# Designing a minibinder for an archaeal YbaK/aminoacyl-tRNA synthetase-associated domain-containing protein

Target sequence: MGLEEVIESLGGEMINVGKPVKTVAQAVKATGVSPRQIIKSLVLISEKGPILAIVDGESKVSLEKIKQHFGEVRLATPEEVKEITGFEVGGVPPVGINIKTIVDPKVLENEFVIGGGGRIDKLCKLSPKKIVEYQKAEIIEIRE

Starting binder: QSEIEKFLREYREYGGGFYQFLDAEDQIELADNWLELGLKKGIITEEELEIYKKRFREYYEEKFKEIEEEDEEEEQ

A model of the two together, with the target as the first chain:
């Protein structure tokens, strides 16, 4: 099942922006949502394997809090992201990647969120509850 | 030594490791974390750590300036 089909099956929507969306500000401009509704999807490498970490667009990720749960971690390189997920680092979606997934509880304060859509010029709109259910995510405070 | 130079090369060739929706400070902090790990593992020296921290910060600050300039041109 392709990414768009997964997103639609979760009651979500793929948004075709038609140009690169690199920053929270650009995503806000393209969609009209609040910055807190934008989510960052990070691929981290730990000694226990890769991790997909999801944090809201207003918050700064805390490597210290992540390290408390998983030991030493680092950001995956662009090549590693492509090998692990099948997506480019500029478009990593919050669903459709079969790796350990962690979500900051502030993300769940939103009725819906906007995340990567698998390509730099696409976004997805999803309920964060559906992200947690689909990814079998663990909810961990990982924001500063 | 060669591991950190390989990392820098890969970042530049693949678009600088530009994680969507991370601001400049987030990306700098993640790069600093990688460099601190390199120091801990003996891959780089304390002198090299400071040099590369400066280079990563300058790199991301320049990239975000470029994004701001592109946004301004589109608004015309």
């Amino acid at each position: 099942m392709g990414l768009e089909e997964v997103i639609e099956s979760l009651g979500g929507e793929m948004i075709n922006v038609g140009k690169p969306v690199k920053t929270v500000a650009q995503a806000v401009k393209a969609t009209g949502v609040s910055p807190r509704q934008i989510i960052k999807s990070l691929v981290l490498i730990s000694e226990k394997g890769p991790i997909l970490a999801i944090v809201d667009g207003e918050s700064k990720v805390s490597l210290e809090k992540i390290k408390q749960h998983f030991g030493e971690v680092r950001l995956a390189t662009p090549e590693e992201v492509k090998e692990i997920t099948g997506f480019e680092v500029g478009g990593v979606p919050p669903v459709g990647i079969n790796i350990k997934t962690i979500v900051d509880p502030k993300v769940l304060e939103n009725e819906f969120v906007i995340g990567g859509g698998g390509r730099i010029d696409k976004l997805c709109k999803l309920s964060p509850k559906k992200i947690v259910e689909y990814q079998k995510a663990e909810i961990i405070e990982i924001r500063e | 030594q060669s591991e950190i130079e390989k990392f820098l090369r890969e970042y530049r060739e693949y678009g600088g490791g530009f994680y969507q929706f991370l601001d400049a400070e987030d990306q700098i902090e993640l790069a600093d974390n990688w460099l601190e790990l390199g120091l801990k593992k003996g891959i780089i020296t304390e002198e090299e750590l400071e040099i590369y921290k400066k280079r990563f910060r300058e790199y991301y600050e320049e990239k975000f300036k470029e994004i701001e300039e592109e946004d301004e041109e589109e608004e015309q």

Every structure and outcome here is computed; nothing comes from a binding measurement.

## Round 1: Gly17 to Glu, Phe21 to Tyr, Ile67 to Trp

In the binder, loop residue Gly17 grazes target Pro78, and Ile67 in helix 3 rests on target Lys22 and Thr23. Loop residue Phe21 fills a target pocket that includes Val21, Val24, Ala27, Ile38 and Leu123. Does this variant hold the target more tightly?

Result: Seemingly not; its predicted grip loosens greatly, and no reliable bound structure emerges. A hydroxyl may suit that greasy pocket poorly, but any of the substitutions could be responsible. The starting binder remains the parent.

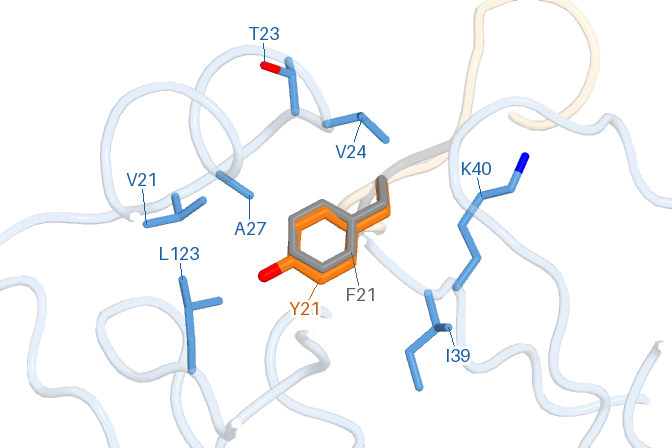
Phe21 to Tyr near target Val21, Val24 and Leu123, with the old side chain gray, the new one orange and target residues blue. The close-ups each come from a single predicted structure, whose polar contacts are dashed; some don't hold up in repeat predictions, and the text doesn't count them.

## Round 2: Gln20 to Leu

Binder loop residue Gln20 hydrogen-bonds to the backbone of target Val21 and Gly90. Does leucine reduce the hold?

Result: Yes, the predicted hold is reduced, and the placement becomes uncertain. Leucine's side chain cannot make those bonds, a likely cause. The parent stays.

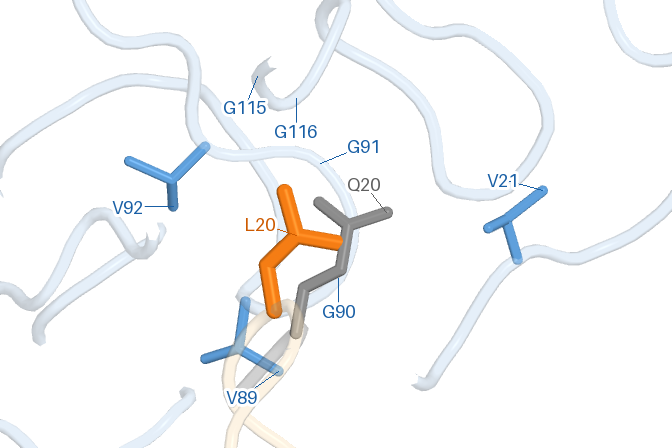
Gln20 to Leu near target Val21 and Gly90.

## Round 3: Tyr14 to Arg, Phe21 to Tyr, Leu22 to Glu

Binder Tyr14, in helix 1, has no steady partner. Phe21 occupies the pocket, and its loop neighbor Leu22 lies against target Lys40 and Leu42. Should these substitutions go into affinity maturation?

Result: No; they are predicted to undermine binding severely, leaving no dependable pose. Adding polarity at adjacent hydrophobic contacts may be the cause.

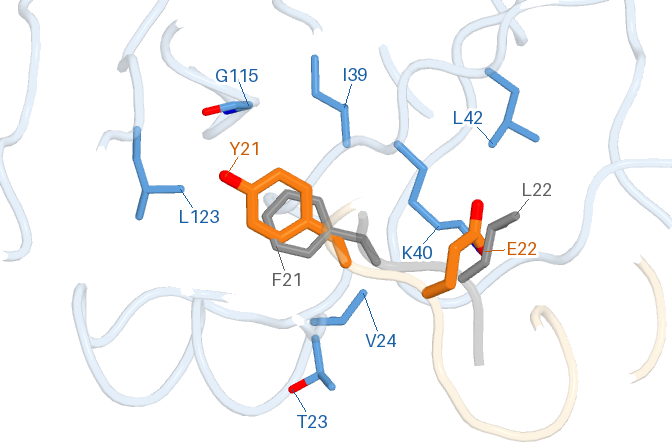
Phe21 to Tyr and Leu22 to Glu near target Val24, Lys40 and Leu42.

## Round 4: Leu22 to Gln, Glu29 to Met, Asp71 to Lys

Binder Leu22 covers target Leu42, Glu29 in helix 2 forms a salt bridge with target Lys60, and Asp71 in helix 3 hydrogen-bonds to target Gln26. Does the variant grip more tightly?

Result: Seemingly not; predicted binding falls sharply, with no trustworthy pose. Losing hydrophobic contact and a charge pair together could explain it. The parent is kept.

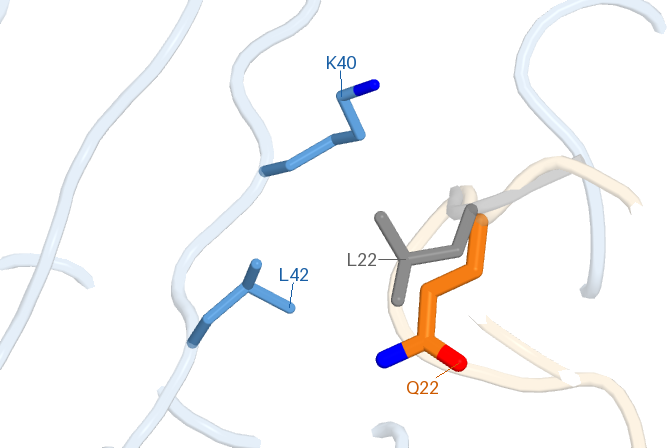
Leu22 to Gln near target Lys40 and Leu42.

## Round 5: Phe21 to Trp

Besides filling the pocket, binder Phe21 makes a backbone hydrogen bond with target Lys22. Does a larger ring weaken the hold?

Result: Yes, the predicted hold is far weaker, and the binder cannot be placed with confidence. This lone substitution suggests that the pocket has little spare room. Phenylalanine stays.

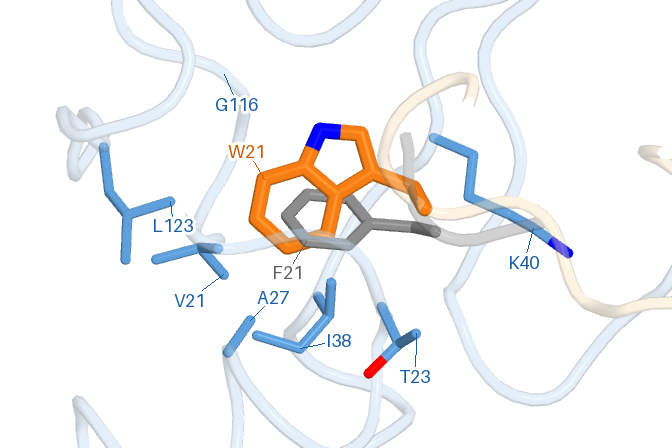
Phe21 to Trp near target Ala27, Ile38 and Leu123.

## Round 6: Asp26 to Glu

Binder Asp26, in helix 2, forms a salt bridge with target Lys40. Should glutamate go forward?

Result: Yes; it is predicted to boost binding, and this variant becomes the parent. Glu26 keeps the bridge, leans on target Lys60 and hydrogen-bonds to the backbone of target Val61. The extra methylene probably supplies the reach.

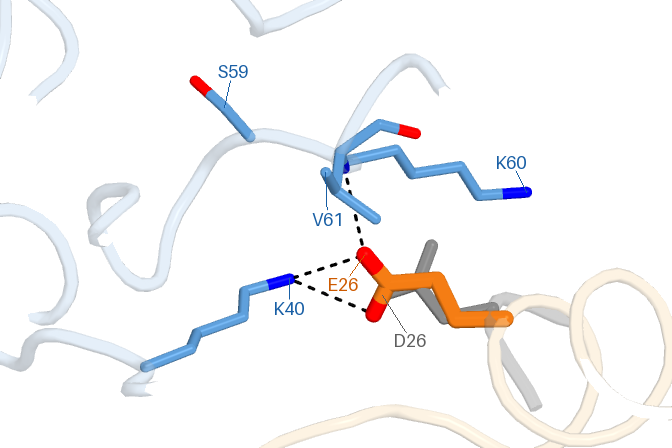
Asp26 to Glu near target Lys40, Lys60 and Val61.

## Round 7: Glu10 to Gln

Binder Glu10, in helix 1, hydrogen-bonds to target Thr77 and lies along Pro78 and the similarly charged Glu79. Does glutamine tighten the grip?

Result: Seemingly not; the predicted grip stays similar, so the parent is unchanged. Gln10 touches target Glu79 but loses the Thr77 bond, perhaps cancelling any relief from repulsion.

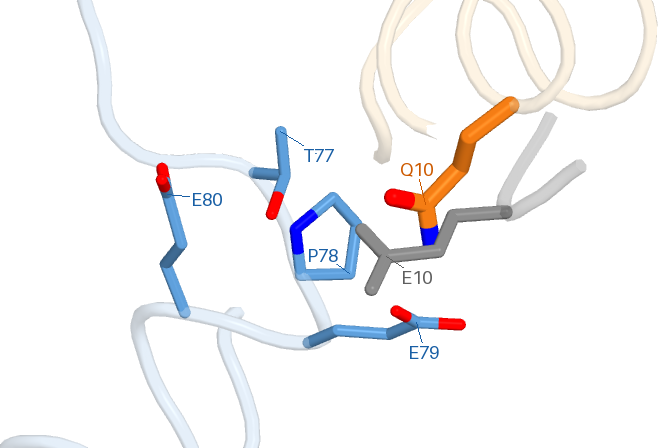
Glu10 to Gln near target Thr77 and Glu79.

## Round 8: Phe64 to Tyr

Binder Phe64, in helix 3, only brushes target Thr23. Does tyrosine reduce the hold?

Result: No, the predicted hold is about the same, and the parent stays. Tyr64 brushes Thr23 too, so its hydroxyl apparently adds little. Elsewhere, binder Glu10 stops resting on target Glu79.

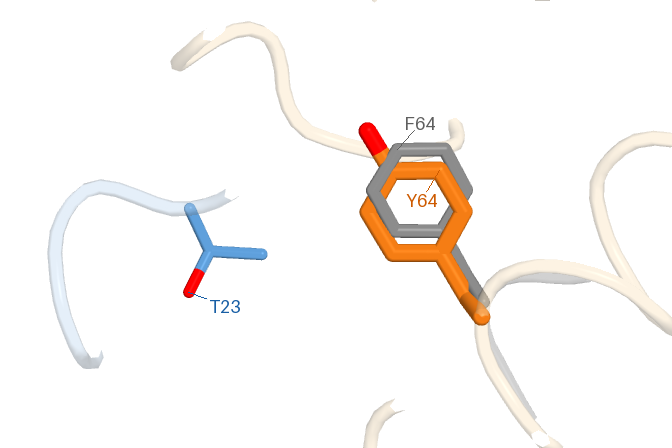
Phe64 to Tyr near target Thr23.

## Round 9: Glu3 to Arg, Glu10 to Lys, Ile67 to Ala

Binder Glu3, in helix 1, has no lasting target contact. Glu10 bonds to target Thr77, and Ile67 rests on target Lys22 and Thr23. Should this set advance?

Result: No; it is expected to weaken binding. Arg3 finds no partner, Lys10 only skims target Thr77 and Glu79, and Ala67 skims Thr23 and Gln26. Lost packing may be the cost, with no salt bridge to repay it.

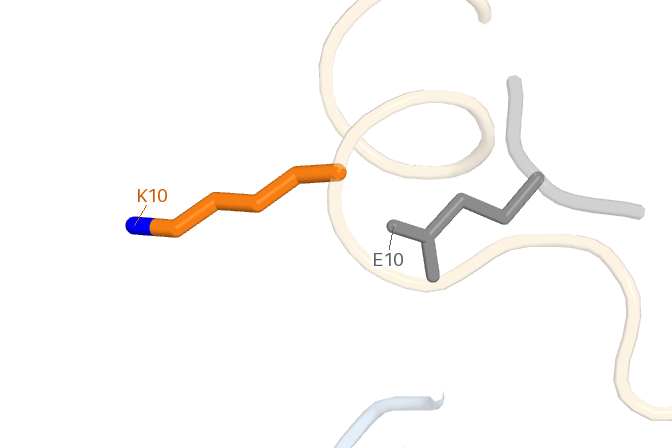
Glu10 to Lys, with the old binder overlaid on the new pose and no target residue close enough to draw.

## Round 10: Glu10 to Gln, Gly17 to Asn, Trp34 to Phe

Binder Glu10 sits on target Thr77 through Glu79, Gly17 grazes target Pro78 and Val89, and Trp34 in helix 2 lies on target Arg74. Does the variant hold more tightly?

Result: Seemingly yes, by a large predicted margin, and it becomes the parent. Gln10 hydrogen-bonds to target Glu80, Asn17 settles on Pro78, and Phe34 has little contact with Arg74. Binder Glu13 gains a bond to target Thr77, while binder Asn33 loses one to target Lys67. Helix 1 may be better seated. Gln10 alone made little difference, so the gain probably needs one or both of the other substitutions.

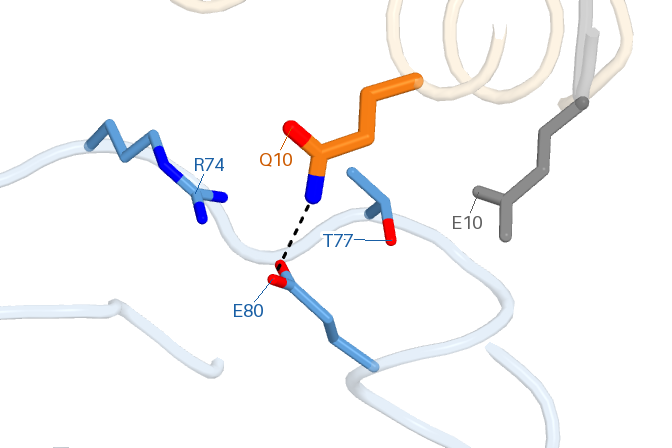
Glu10 to Gln near target Thr77 and Glu80, with the old binder overlaid on the new pose.

## Round 11: Gln20 to Arg

Binder Gln20 bonds to the backbone of target Val21, Val89 and Gly90. Does arginine loosen the hold?

Result: Yes, the predicted hold is reduced, so Gln20 stays. Arg20 keeps the Val21 and Gly90 bonds, loses the one to Val89, and reaches the backbone of target Arg119, Ile120 and Lys122. These contacts do not readily explain the decline, though confining a long, charged side chain may be costly.

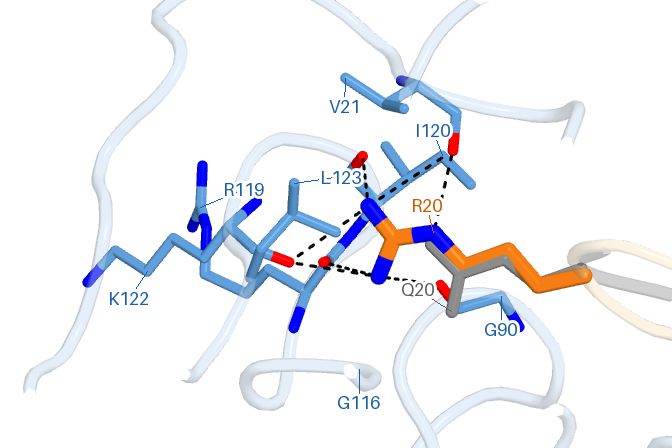
Gln20 to Arg near target Gly90, Arg119, Ile120 and Lys122.

## Round 12: Tyr19 to Leu, Asp23 to Glu, Glu26 to Arg

In the binder's loop, Tyr19 nestles against target Leu75, Pro78 and Val89 and bonds to the Ala76 backbone, while Asp23 grazes target Lys60. Binder Glu26 pairs with target Lys40. Should this set go forward?

Result: No; predicted binding suffers badly, and no convincing pose remains. Leucine lacks tyrosine's ring and hydroxyl, and arginine would face target lysines; either could be responsible.

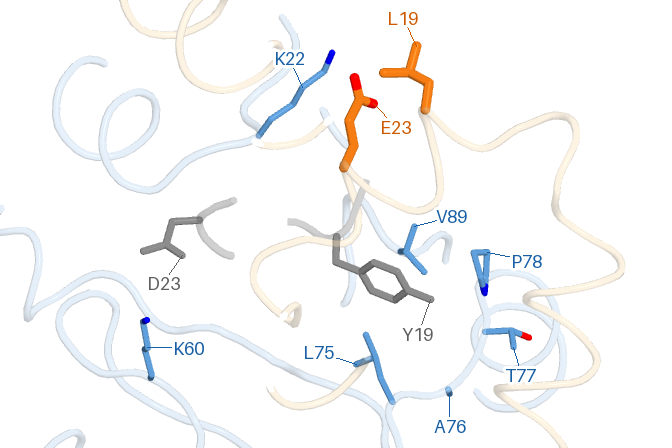
Tyr19 to Leu and Asp23 to Glu near target Leu75, Val89 and Lys60, with the variant overlaid on the parent's pose.

## Round 13: Gly16 to Thr, Phe18 to Val, Asn33 to His

Binder Gly16, ending helix 1, has no steady partner, and loop residue Phe18 leans on target Lys22. Asn33, in helix 2, touches target Leu63 and bonds to the Val73 backbone. Does the grip tighten?

Result: Seemingly yes; predicted binding improves, making this the parent. His33 keeps both contacts and adds target Arg74. Thr16 brushes target Pro78, and Val18 brushes Lys22 and Val89. Binder Asn17 gains target Val89, while Ile67 loses Thr23. The histidine ring may help, but its share is not isolated.

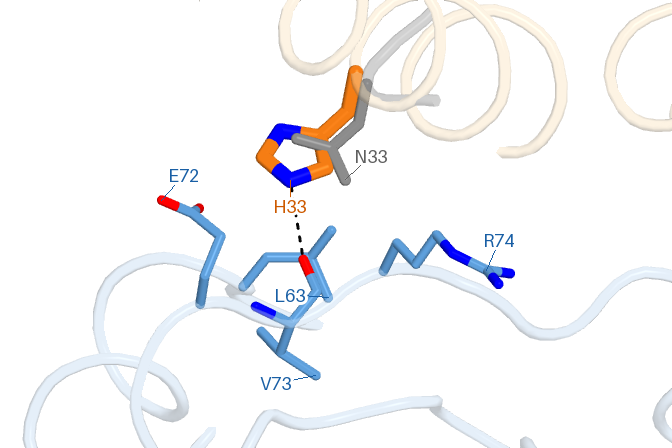
Asn33 to His near target Leu63, Val73 and Arg74.

## Round 14: Ile4 to Val, Tyr11 to Leu, Ala24 to Glu

Binder Ile4 and Tyr11 in helix 1, and Ala24 in helix 2, make no steady target contact. Do these substitutions reduce the hold?

Result: Yes, the predicted hold weakens, and the parent stays. The new residues find no partners either. Binder Phe21 loses contact with target Gly115 and Asp71 with target Gln26, while Ile67 regains target Thr23. The effect may be indirect, through the binder's fold.

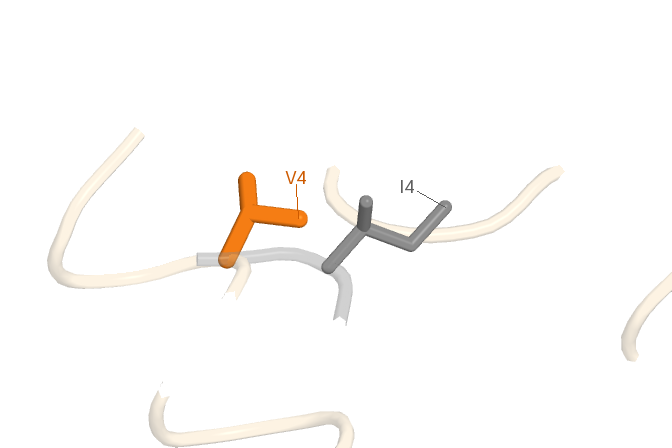
Ile4 to Val, with no target residue close enough to draw.

## Round 15: Phe21 to Lys, Leu22 to Glu, Leu30 to Tyr

Binder Phe21 fills the pocket, Leu22 covers target Leu42, and Leu30 in helix 2 meets target Val61, Leu63 and Leu75. Should this set enter affinity maturation?

Result: No; it is predicted to undermine binding heavily, with no reliable placement. Charges on hydrophobic surfaces and a bulkier residue at position 30 are all plausible causes.

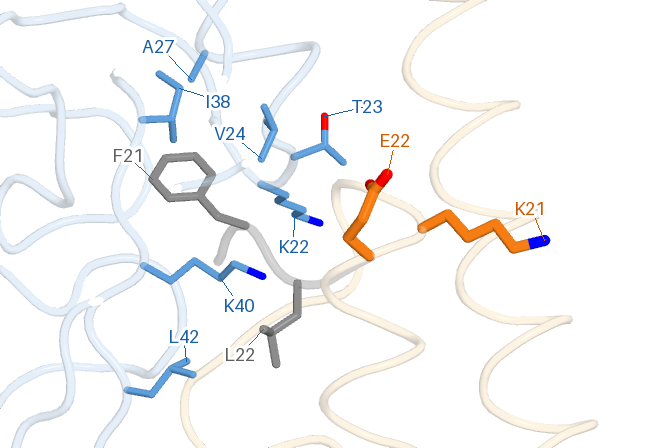
Phe21 to Lys and Leu22 to Glu near target Val24, Ile38 and Leu42, with the variant overlaid on the parent's pose.

## Round 16: Tyr14 to Arg, Leu22 to Ile, Glu29 to Asn

Binder Tyr14 now lies on target Leu75 and Thr77, bonding to the Leu75 backbone. Binder Leu22 covers target Leu42, and Glu29 pairs with target Lys60. Does the variant hold more tightly?

Result: Seemingly not; its predicted grip loosens greatly, so the parent stands. Arg14 trades tyrosine's contacts for a salt bridge with target Glu88, Ile22 still touches Leu42, and Asn29 has no steady partner. Binder Gln10 and Glu13 shift their contacts away from target Thr77. A displaced helix 1 and the lost Lys60 bridge may outweigh the new pairing.

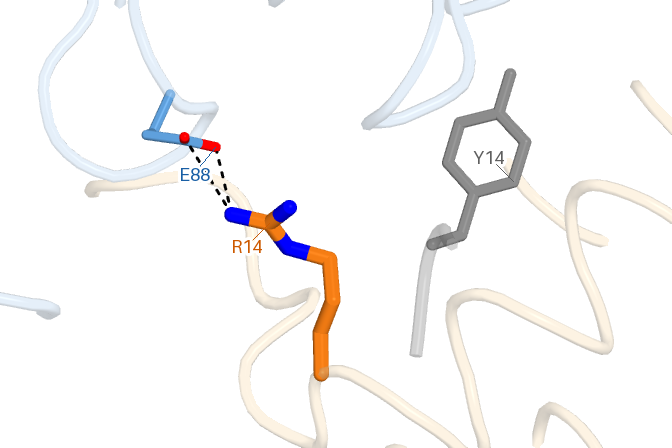
Tyr14 to Arg near target Glu88, with the old binder overlaid on the new pose.

## What the target wants

The best design comes from round 13 and is predicted to bind far better than the start, with a confidently modelled interface. It carries Glu10 to Gln, Gly16 to Thr, Gly17 to Asn, Phe18 to Val, Asp26 to Glu, Asn33 to His and Trp34 to Phe.

Final binder: QSEIEKFLRQYREYGTNVYQFLDAEEQIELADHFLELGLKKGIITEEELEIYKKRFREYYEEKFKEIEEEDEEEEQ

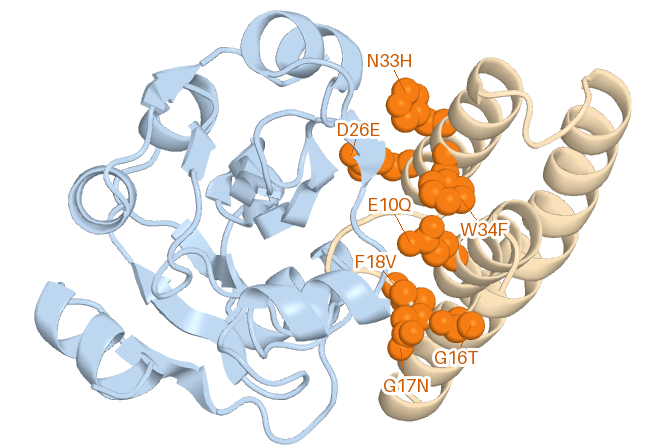
The final complex, with the target pale blue, the binder pale orange and side chains that differ from the start as orange spheres.

The predictions favor a closely fitted binder loop: Phe21 in the hydrophobic pocket, Gln20 bonding to target backbone, Tyr19 against target Leu75 and Val89, and Leu22 on target Leu42. In helix 2, they favor acidic Glu26 and Glu29 facing target Lys40 and Lys60, with hydrophobic Leu30 and the His33 ring on target Leu63. Binder Gln10, Glu13, Tyr14 and Asn17 supply hydrogen bonds and packing around target Thr77 and Pro78.

They disfavor tryptophan at binder position 21 and leucine or arginine at 20. With less certainty, since these came in combinations, they also disfavor polar replacements at 21 and 22, removing the acids at 26 and 29, and trimming Tyr11 or Ile67. An added contact or salt bridge does not by itself ensure better predicted binding.